Researcher: The target is a CspA family cold shock protein from Sphingomonas: MERHGMFETGKVKWYNECKGVGFITPDAGGEDVPFRLPAMHAAGIKTVAEGQRLAFEARIGNRGLEAVAIKLA

The starting binder is an antibody Fv: VH: QVQLQESGPGLVKPSETLSLTCAVSGYSISGWYDDGWIRQPPGKGLEWIGSILLGEITNYNPSLKSRVTISVDTSKNQFSLKLSSVTAADTAVYYCAGGRGGSDYFDNWGQGTLVTVSS VL: QSVLTQPPSVSAAPGQKVTISCSGSSSNIGRSEVSWYQQLPGTAPKLLIYDNNKRPSGIPDRFSGSKSGTSATLGITGLQTGDEADYYCGTRESDFLWVFGGGTKLEIK

Modelled complex:
Amino acid sequence: MERHGMFETGKVKWYNECKGVGFITPDAGGEDVPFRLPAMHAAGIKTVAEGQRLAFEARIGNRGLEAVAIKLA
Amino acid sequence: QVQLQESGPGLVKPSETLSLTCAVSGYSISGWYDDGWIRQPPGKGLEWIGSILLGEITNYNPSLKSRVTISVDTSKNQFSLKLSSVTAADTAVYYCAGGRGGSDYFDNWGQGTLVTVSS
Amino acid sequence: QSVLTQPPSVSAAPGQKVTISCSGSSSNIGRSEVSWYQQLPGTAPKLLIYDNNKRPSGIPDRFSGSKSGTSATLGITGLQTGDEADYYCGTRESDFLWVFGGGTKLEIK
């Protein structure tokens, strides 16, 4: 299970609903990880608040590291 | 080897539009970088004007918002400032600066360019 | 009125230490990480401290930062004449807005 744990945990640093972008501060440290509205919609998440805990899967894309999947932790 | 460099006219007439460009090397402005403009009137402090994230998401100082446009040219890796309807109060050194997206700091600054609004 | 309040100036002798305060609110320093910038005369600002207390490569450890509640402090020990500069704190006011303190002139007498 740990070997398949592509999900990390973290807290919402901020989320701007109008802009459809937010950042997660990973519990494990390192750079903040951005996420966008499509990942929230795919998870059925309507909104998030600063400090809210999320689980996320990060991947490196054309624009750099991004949370491509999120879920409530 | 991150480098930011401002360019544009050093003299602008009142009521016209101040226009500056920042050339960026060492990172992509369409990536997860927050690319910003900060100004400093002579003898005064720093004032954030605005920034652009991902080359798409703009944010402006509310006190300047009606007069500011920040845009990008991704093919040249440049971002630009337009400040309309300038007055003598807009005379300042203008800096471009970059920080990693989501961070609470600017780690790379241009050398600054003085723009004078003369009557 | 700068959103972040700094003393207009501080002074100290070479070899001494100084602290520079930055006072804000729950909407900025109370929720966001603080950075500090050094501006030597005639030059661009340079990042001195980030994430409240971390130093970029090349910044000597006689520069330190801390944050408590809605206030932040820059500490400089072993003052040198080359430290004479303006110092600014900065942080996010909300998700996307940036604010700077009014600046503190450090004079070395």

Where do they meet?

Modeller: The antibody covers a strand surface bearing the target's W14, V21, F23 and P34, bordered by charged residues including K13, K19, E31, R36 and R63. Target residues have no prefix, H: and L: mark the heavy and light chains, and numbering is sequential along each chain. All structures and outcomes here are computed rather than measured, so real binding may differ.

Researcher: What does the first round, H:G31->Y + H:W32->I, do?

Modeller: Both sit in CDR-H1, where the glycine grazes R63 and the tryptophan spreads across V21, F23, P34, R36 and the R63 loop. The variant is predicted to bind more tightly and becomes the running best. H:Y31 rests on I60 and L65, H:I32 meets E31, P34 and L65, and H:L54 gains P34. Together, the changes seem to trade one bulky ring for better-distributed hydrophobic packing.

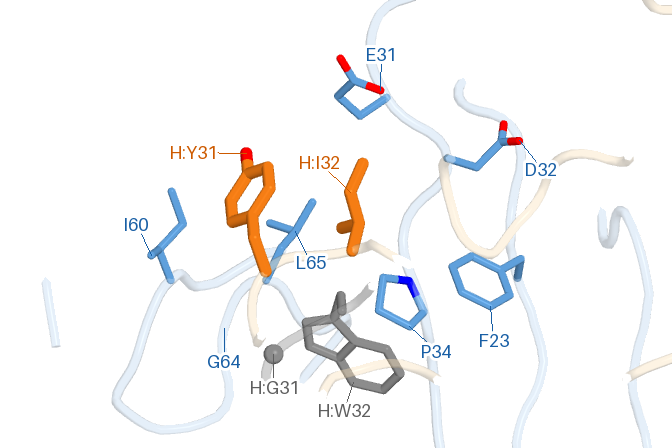
H:G31->Y + H:W32->I near P34, I60 and L65, with old side chains gray, new ones orange and target residues blue. Each close-up shows one of several predicted models, with close polar atoms joined by dashes; a bond that most other predictions lack is treated as absent in the text.

Researcher: On top of that, what about H:E56->D + H:I57->V + H:G102->Y?

Modeller: In CDR-H2, H:E56 forms salt bridges with R36 and R63, and H:I57 touches K19 and V21. In CDR-H3, H:G102 makes a backbone hydrogen bond to K13. This is expected to be a much stronger binder, so all three changes carry forward. H:D56 keeps both bridges and H:V57 keeps K19, while H:Y102 lies against K13, F23, E31 and D32 and hydrogen-bonds to E31. A ring with a polar tip plausibly suits this mixed patch, though its contribution isn't isolated.

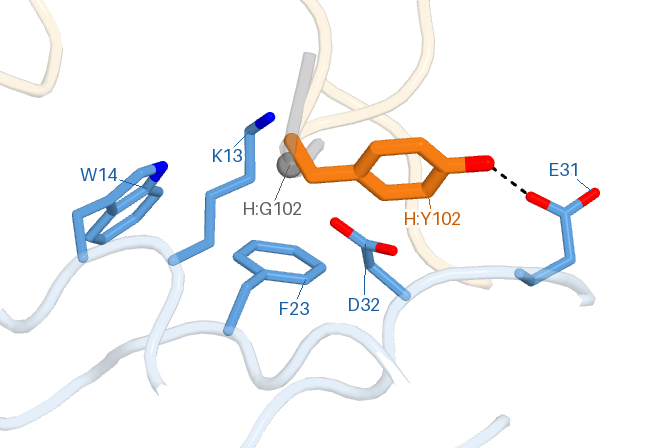
H:G102->Y beside K13, F23, E31 and D32.

Researcher: How does H:Y31->R + L:F96->Y fare?

Modeller: H:Y31 now contacts G64 and L65, and L:F96, in CDR-L3, contacts W14, N16, K19 and V21. Predicted binding is far weaker, with no reliable placement of the antibody and thus no new contacts to read. Both changes may bring unwelcome polarity to nonpolar contacts.

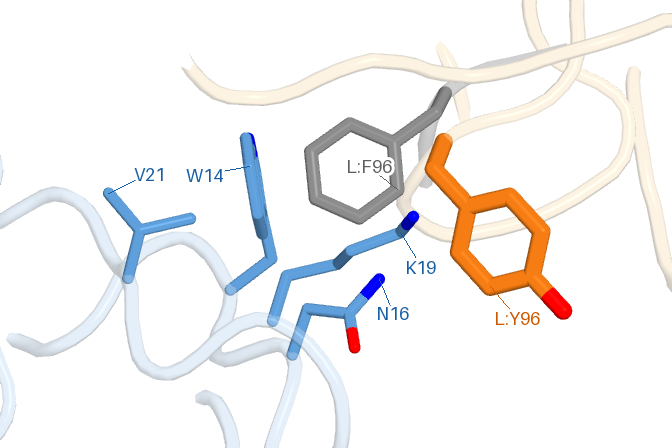
L:F96->Y beside W14, N16, K19 and V21.

Researcher: And H:Y102->I + L:D95->Y?

Modeller: H:Y102 occupies the patch around F23 and E31, while L:D95 touches W14 and hydrogen-bonds to N16. A much weaker binder is expected, and its pose is uncertain. Isoleucine has neither ring nor hydroxyl, and the new tyrosine could crowd W14.

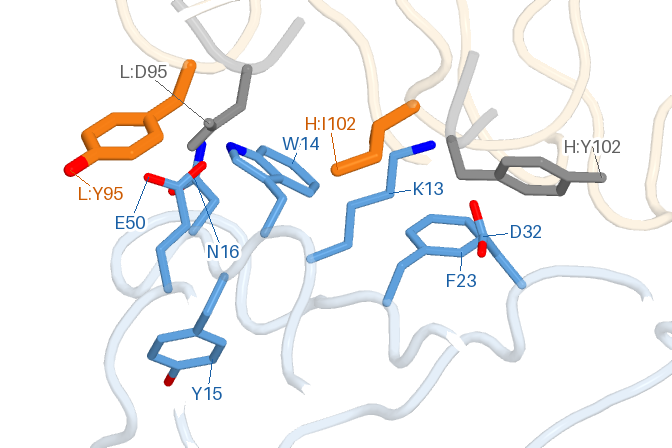
H:Y102->I + L:D95->Y near K13, W14, N16 and F23.

Researcher: What happens with H:D56->R + H:N59->V + H:G101->N?

Modeller: H:D56 pairs with R36 and R63, H:N59 brushes K19, and H:G101 skims W14 and F23. The variant is predicted to bind far more weakly, without a dependable pose. Repulsion between H:R56 and the target's arginines is a likely contributor.

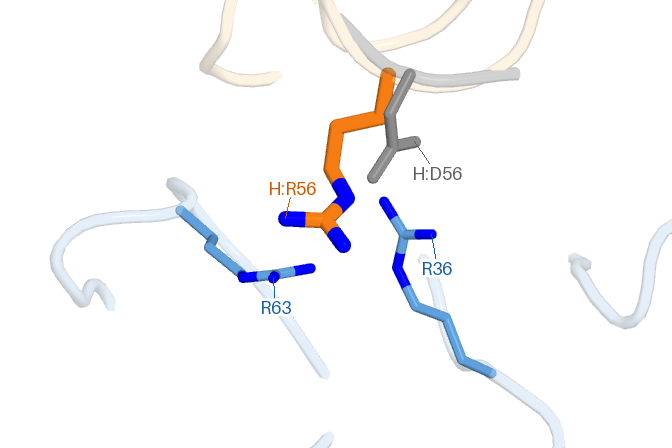
H:D56->R near R36 and R63, overlaid on the earlier design's pose.

Researcher: What about H:I32->H + H:L53->R + L:F96->K?

Modeller: H:I32 contacts E31, P34 and L65, H:L53 leans on F23, and L:F96 lies by W14 and V21. Modelled binding is much weaker, and no clear arrangement emerges. Swapping three hydrophobic side chains for polar or charged ones probably undermines the packing.

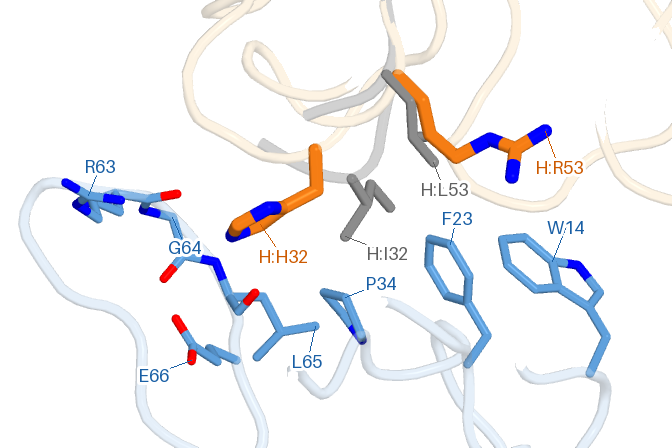
H:I32->H + H:L53->R near F23, P34 and L65, overlaid on the earlier design's pose.

Researcher: And H:D56->L + H:V57->W + H:Y102->K?

Modeller: These residues meet the arginine pair, K19 and the F23 patch, respectively. This is expected to be a far weaker binder, with its placement unresolved. Leucine cannot form salt bridges, tryptophan may be too large, and lysine may be repelled by K13.

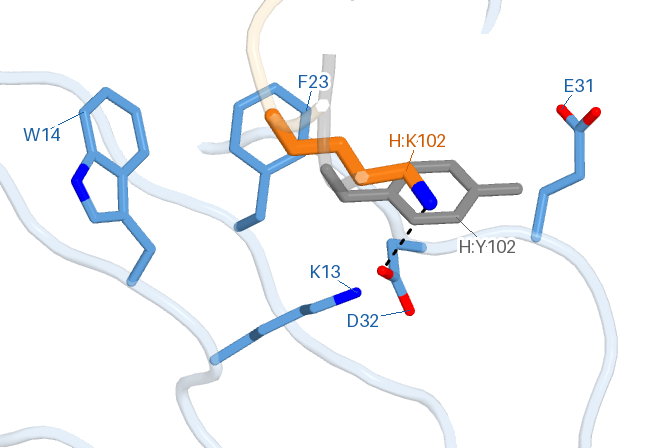
H:Y102->K beside K13, F23 and E31.

Researcher: What does H:S30->N + H:N59->D give?

Modeller: H:S30 only grazes N62, R63 and G64, as H:N59 does K19. The design is predicted to bind much more weakly. H:N30 contacts R63 and H:D59 gains a salt bridge to K19, but the neighbours rearrange: H:Y31 gains D32 and P34, H:I32 exchanges E31 and L65 for F23, and H:L53 loses F23. That shift may cost more than the bridge supplies.

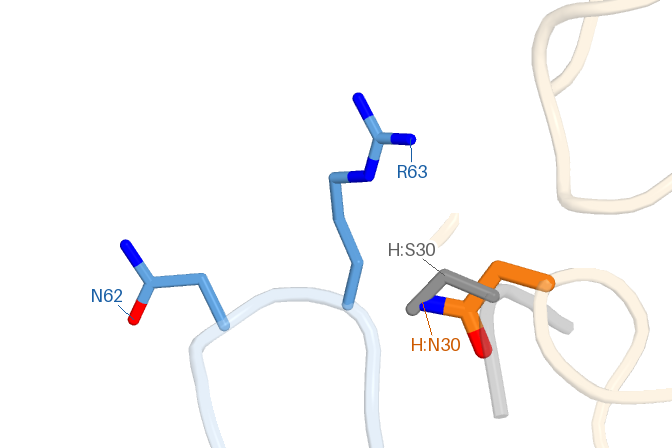
H:S30->N beside N62 and R63.

Researcher: How about H:S30->G + H:Y102->G?

Modeller: The serine skirts the R63 loop, and the tyrosine covers K13, F23, E31 and D32. Far weaker binding is predicted. H:G30 just reaches R63, and H:G102 offers only a backbone hydrogen bond to K13. Losing the ring probably outweighs gains elsewhere, including a salt bridge from L:R31 to E50.

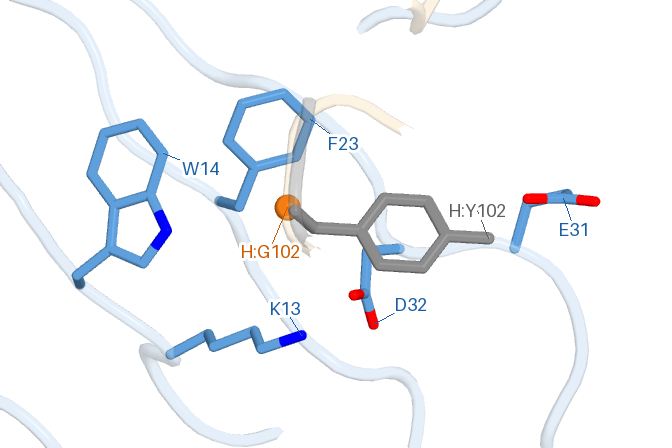
H:Y102->G beside K13, F23, E31 and D32.

Researcher: And H:Y102->F + L:F96->L?

Modeller: H:Y102 hydrogen-bonds to E31, and L:F96 spans W14, N16, K19 and V21. A weaker binder is expected, though the drop is smaller than in the previous round. H:F102 retains K13, F23 and D32 but loses E31, while L:L96 loses V21. The hydroxyl, the light-chain ring or both appear to matter.

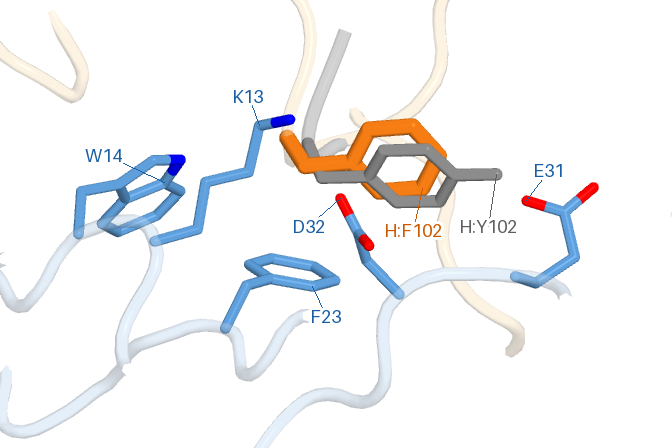
H:Y102->F beside K13, F23 and E31.

Researcher: What comes of H:S30->K + H:Y31->W + H:I32->Y?

Modeller: This stretch faces E31, P34 and the segment from N62 to L65. The variant is predicted to bind far more weakly and has no trustworthy pose. Three larger side chains may overfill the space, with lysine also bringing positive charge near R63.

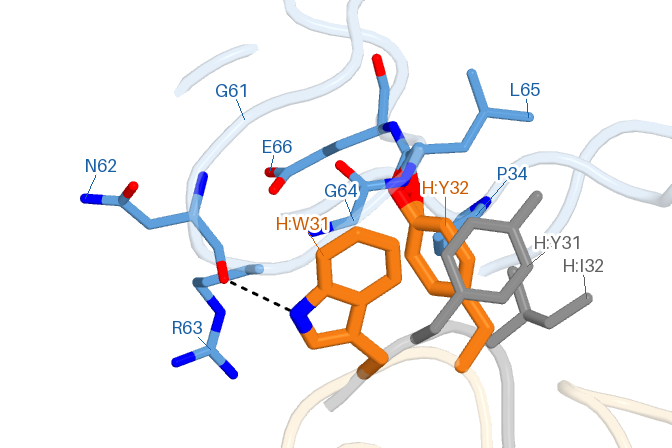
H:Y31->W + H:I32->Y near P34, R63 and L65.

Researcher: What about H:Y31->D + H:L54->F?

Modeller: H:Y31 sits against G64 and L65, and H:L54 against P34. Expected binding is much weaker, and the geometry is uncertain. Aspartate is probably a poor partner for L65, and phenylalanine may not fit where leucine does.

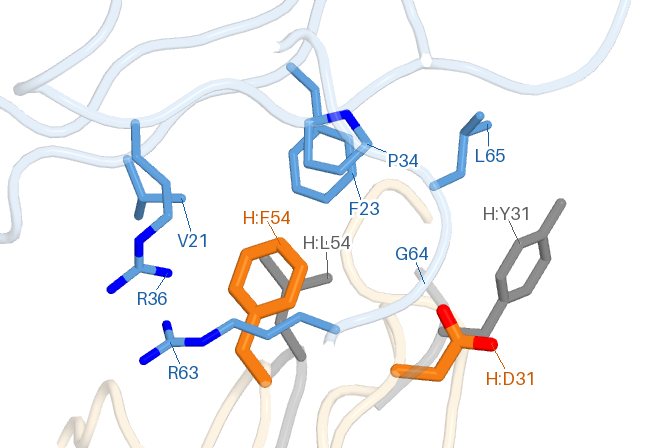
H:Y31->D + H:L54->F near P34, G64 and L65.

Researcher: And H:R100->K + L:D95->S?

Modeller: H:R100, in CDR-H3, forms a salt bridge with E31, while L:D95 engages W14 and N16. Predicted binding is about the same, so the running best stands. H:K100 preserves the bridge, L:S95 only brushes N16, and H:Y102 loses its packing against E31. This suggests that either positive residue serves and that the L:D95 contacts are dispensable.

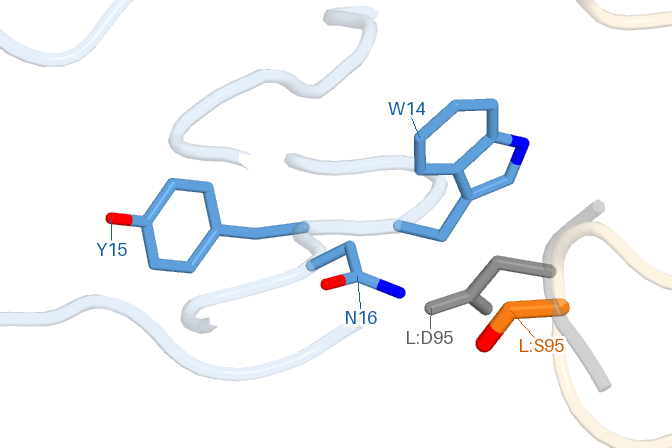
L:D95->S beside W14, Y15 and N16.

Researcher: How does H:I32->W + L:D95->S compare?

Modeller: H:I32 nestles among E31, P34 and L65, and L:D95 again meets W14 and N16. This is expected to be a far weaker binder, with no settled pose. Since the serine is tolerated in the previous round, suspicion falls on tryptophan. Although present at the start, it may no longer fit alongside H:Y31 and H:Y102.

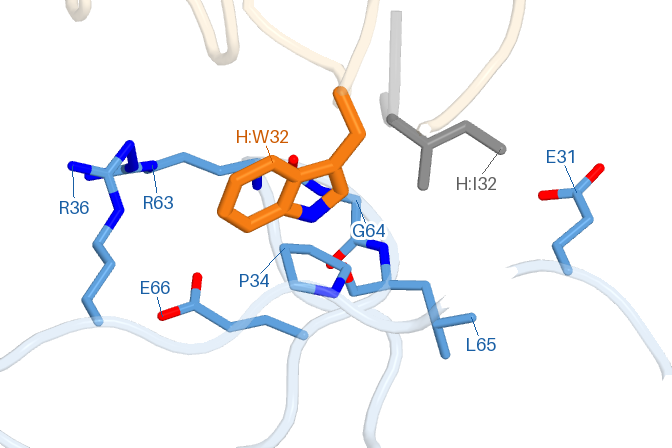
H:I32->W beside E31, P34 and L65.

Researcher: What happens with H:I32->N + H:R100->S + H:Y102->N?

Modeller: All three contact E31, with H:I32 also on P34 and L65 and H:Y102 on F23. The design is predicted to bind much more weakly and cannot be placed reliably. Small polar residues presumably sacrifice both the packing and the salt bridge.

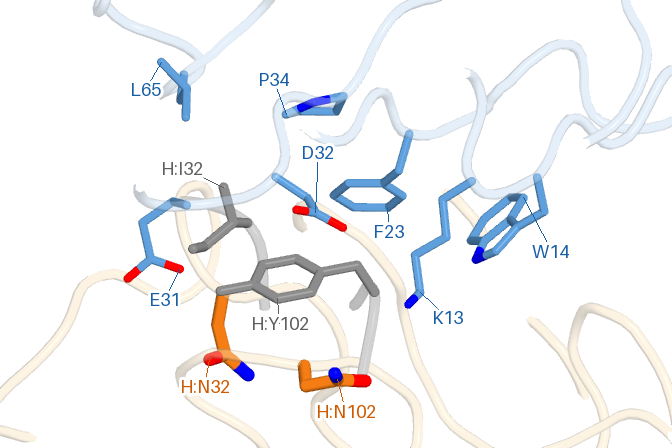
H:I32->N + H:Y102->N near F23, E31 and P34, overlaid on the earlier design's pose.

Researcher: And H:D34->H + L:E93->D?

Modeller: These lie in CDR-H1 and CDR-L3, and neither touches the target steadily. The variant is predicted to bind more tightly and becomes the running best. The new residues make no steady contact either. Elsewhere, H:L53 and H:V57 gain V21 and H:Y102 gains a backbone hydrogen bond to W14, while L:D95 loses W14 and N16 and L:F96 loses K19. The loops may shift indirectly, but the contacts don't establish a cause.

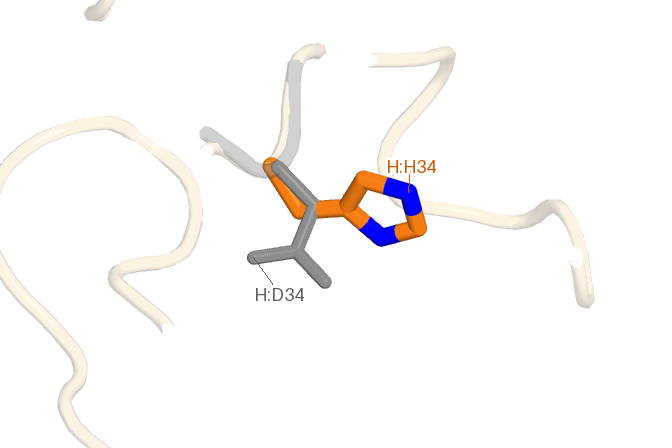
H:D34->H, with no target residue close enough to draw.

Researcher: From there, what does H:L54->F + L:F96->S do?

Modeller: H:L54 touches P34, and L:F96 now lies along W14, Y15 and N16. A much weaker binder is expected, without a clear pose. Serine cannot replace a ring's packing against W14, and H:F54 may crowd P34.

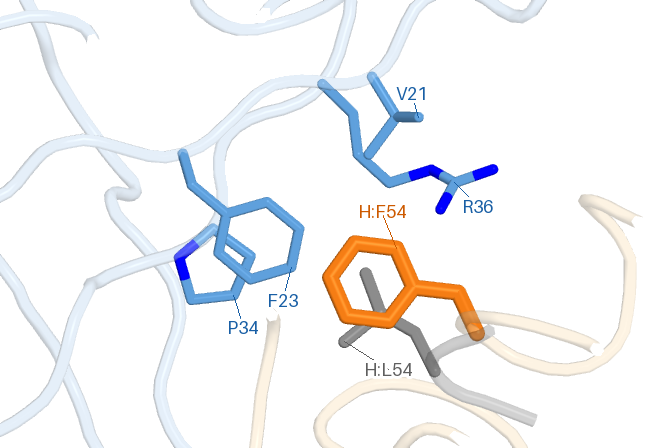
H:L54->F beside V21, F23, P34 and R36.

Researcher: What about H:Y31->N + H:L53->V?

Modeller: H:Y31 covers I60, G64 and L65, and H:L53 covers V21 and F23. Binding is predicted to be far weaker, with the placement in doubt. Both shorter side chains may fail to reach their hydrophobic partners.

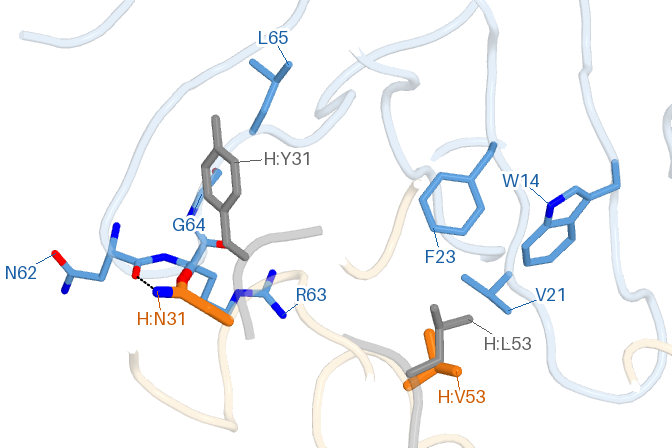
H:Y31->N + H:L53->V near V21, F23 and L65.

Researcher: Which design is best overall?

Modeller: It carries H:G31->Y + H:W32->I + H:D34->H + H:E56->D + H:I57->V + H:G102->Y + L:E93->D. Its interface is confidently modelled, and it is predicted to bind far more tightly than the start. Its sequence is: VH: QVQLQESGPGLVKPSETLSLTCAVSGYSISYIYHDGWIRQPPGKGLEWIGSILLGDVTNYNPSLKSRVTISVDTSKNQFSLKLSSVTAADTAVYYCAGGRGYSDYFDNWGQGTLVTVSS VL: QSVLTQPPSVSAAPGQKVTISCSGSSSNIGRSEVSWYQQLPGTAPKLLIYDNNKRPSGIPDRFSGSKSGTSATLGITGLQTGDEADYYCGTRDSDFLWVFGGGTKLEIK

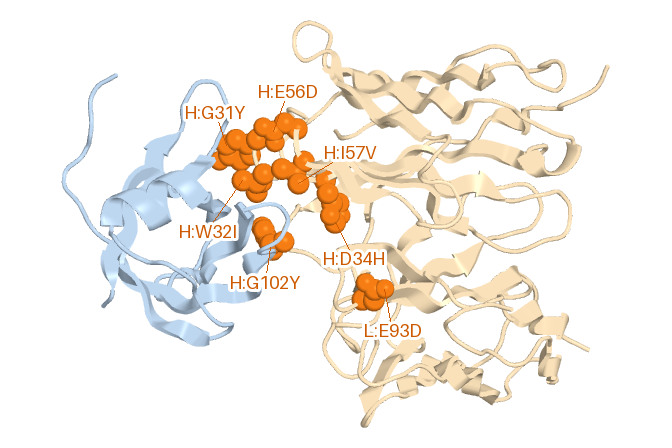
The whole final complex, with the target pale blue, the binder pale orange and side chains that differ from the start as orange spheres.

Researcher: So what does this target want from a binder?

Modeller: The predictions favor well-sized hydrophobic side chains bordered by complementary charges. Tyrosine at H:102 combines packing on F23 with a hydrogen bond to E31. Tyrosine at H:31 covers I60 and L65, and phenylalanine at L:96 meets W14. Medium-sized aliphatic residues at H:32, H:53, H:54 and H:57 cover V21, F23 and P34. An acid at H:56 matches R36 and R63, and arginine or lysine at H:100 matches E31. H:H34 and L:D93 are favored as a pair, for unclear reasons.

Because the changes come in groups, individual preferences remain inferences. Still, the predictions argue against removing those aromatic rings, making the hydrophobic contacts polar, adding bulk at H:32 or H:54, dropping the negative charge at H:56, or gaining a peripheral salt bridge at the expense of the central packing.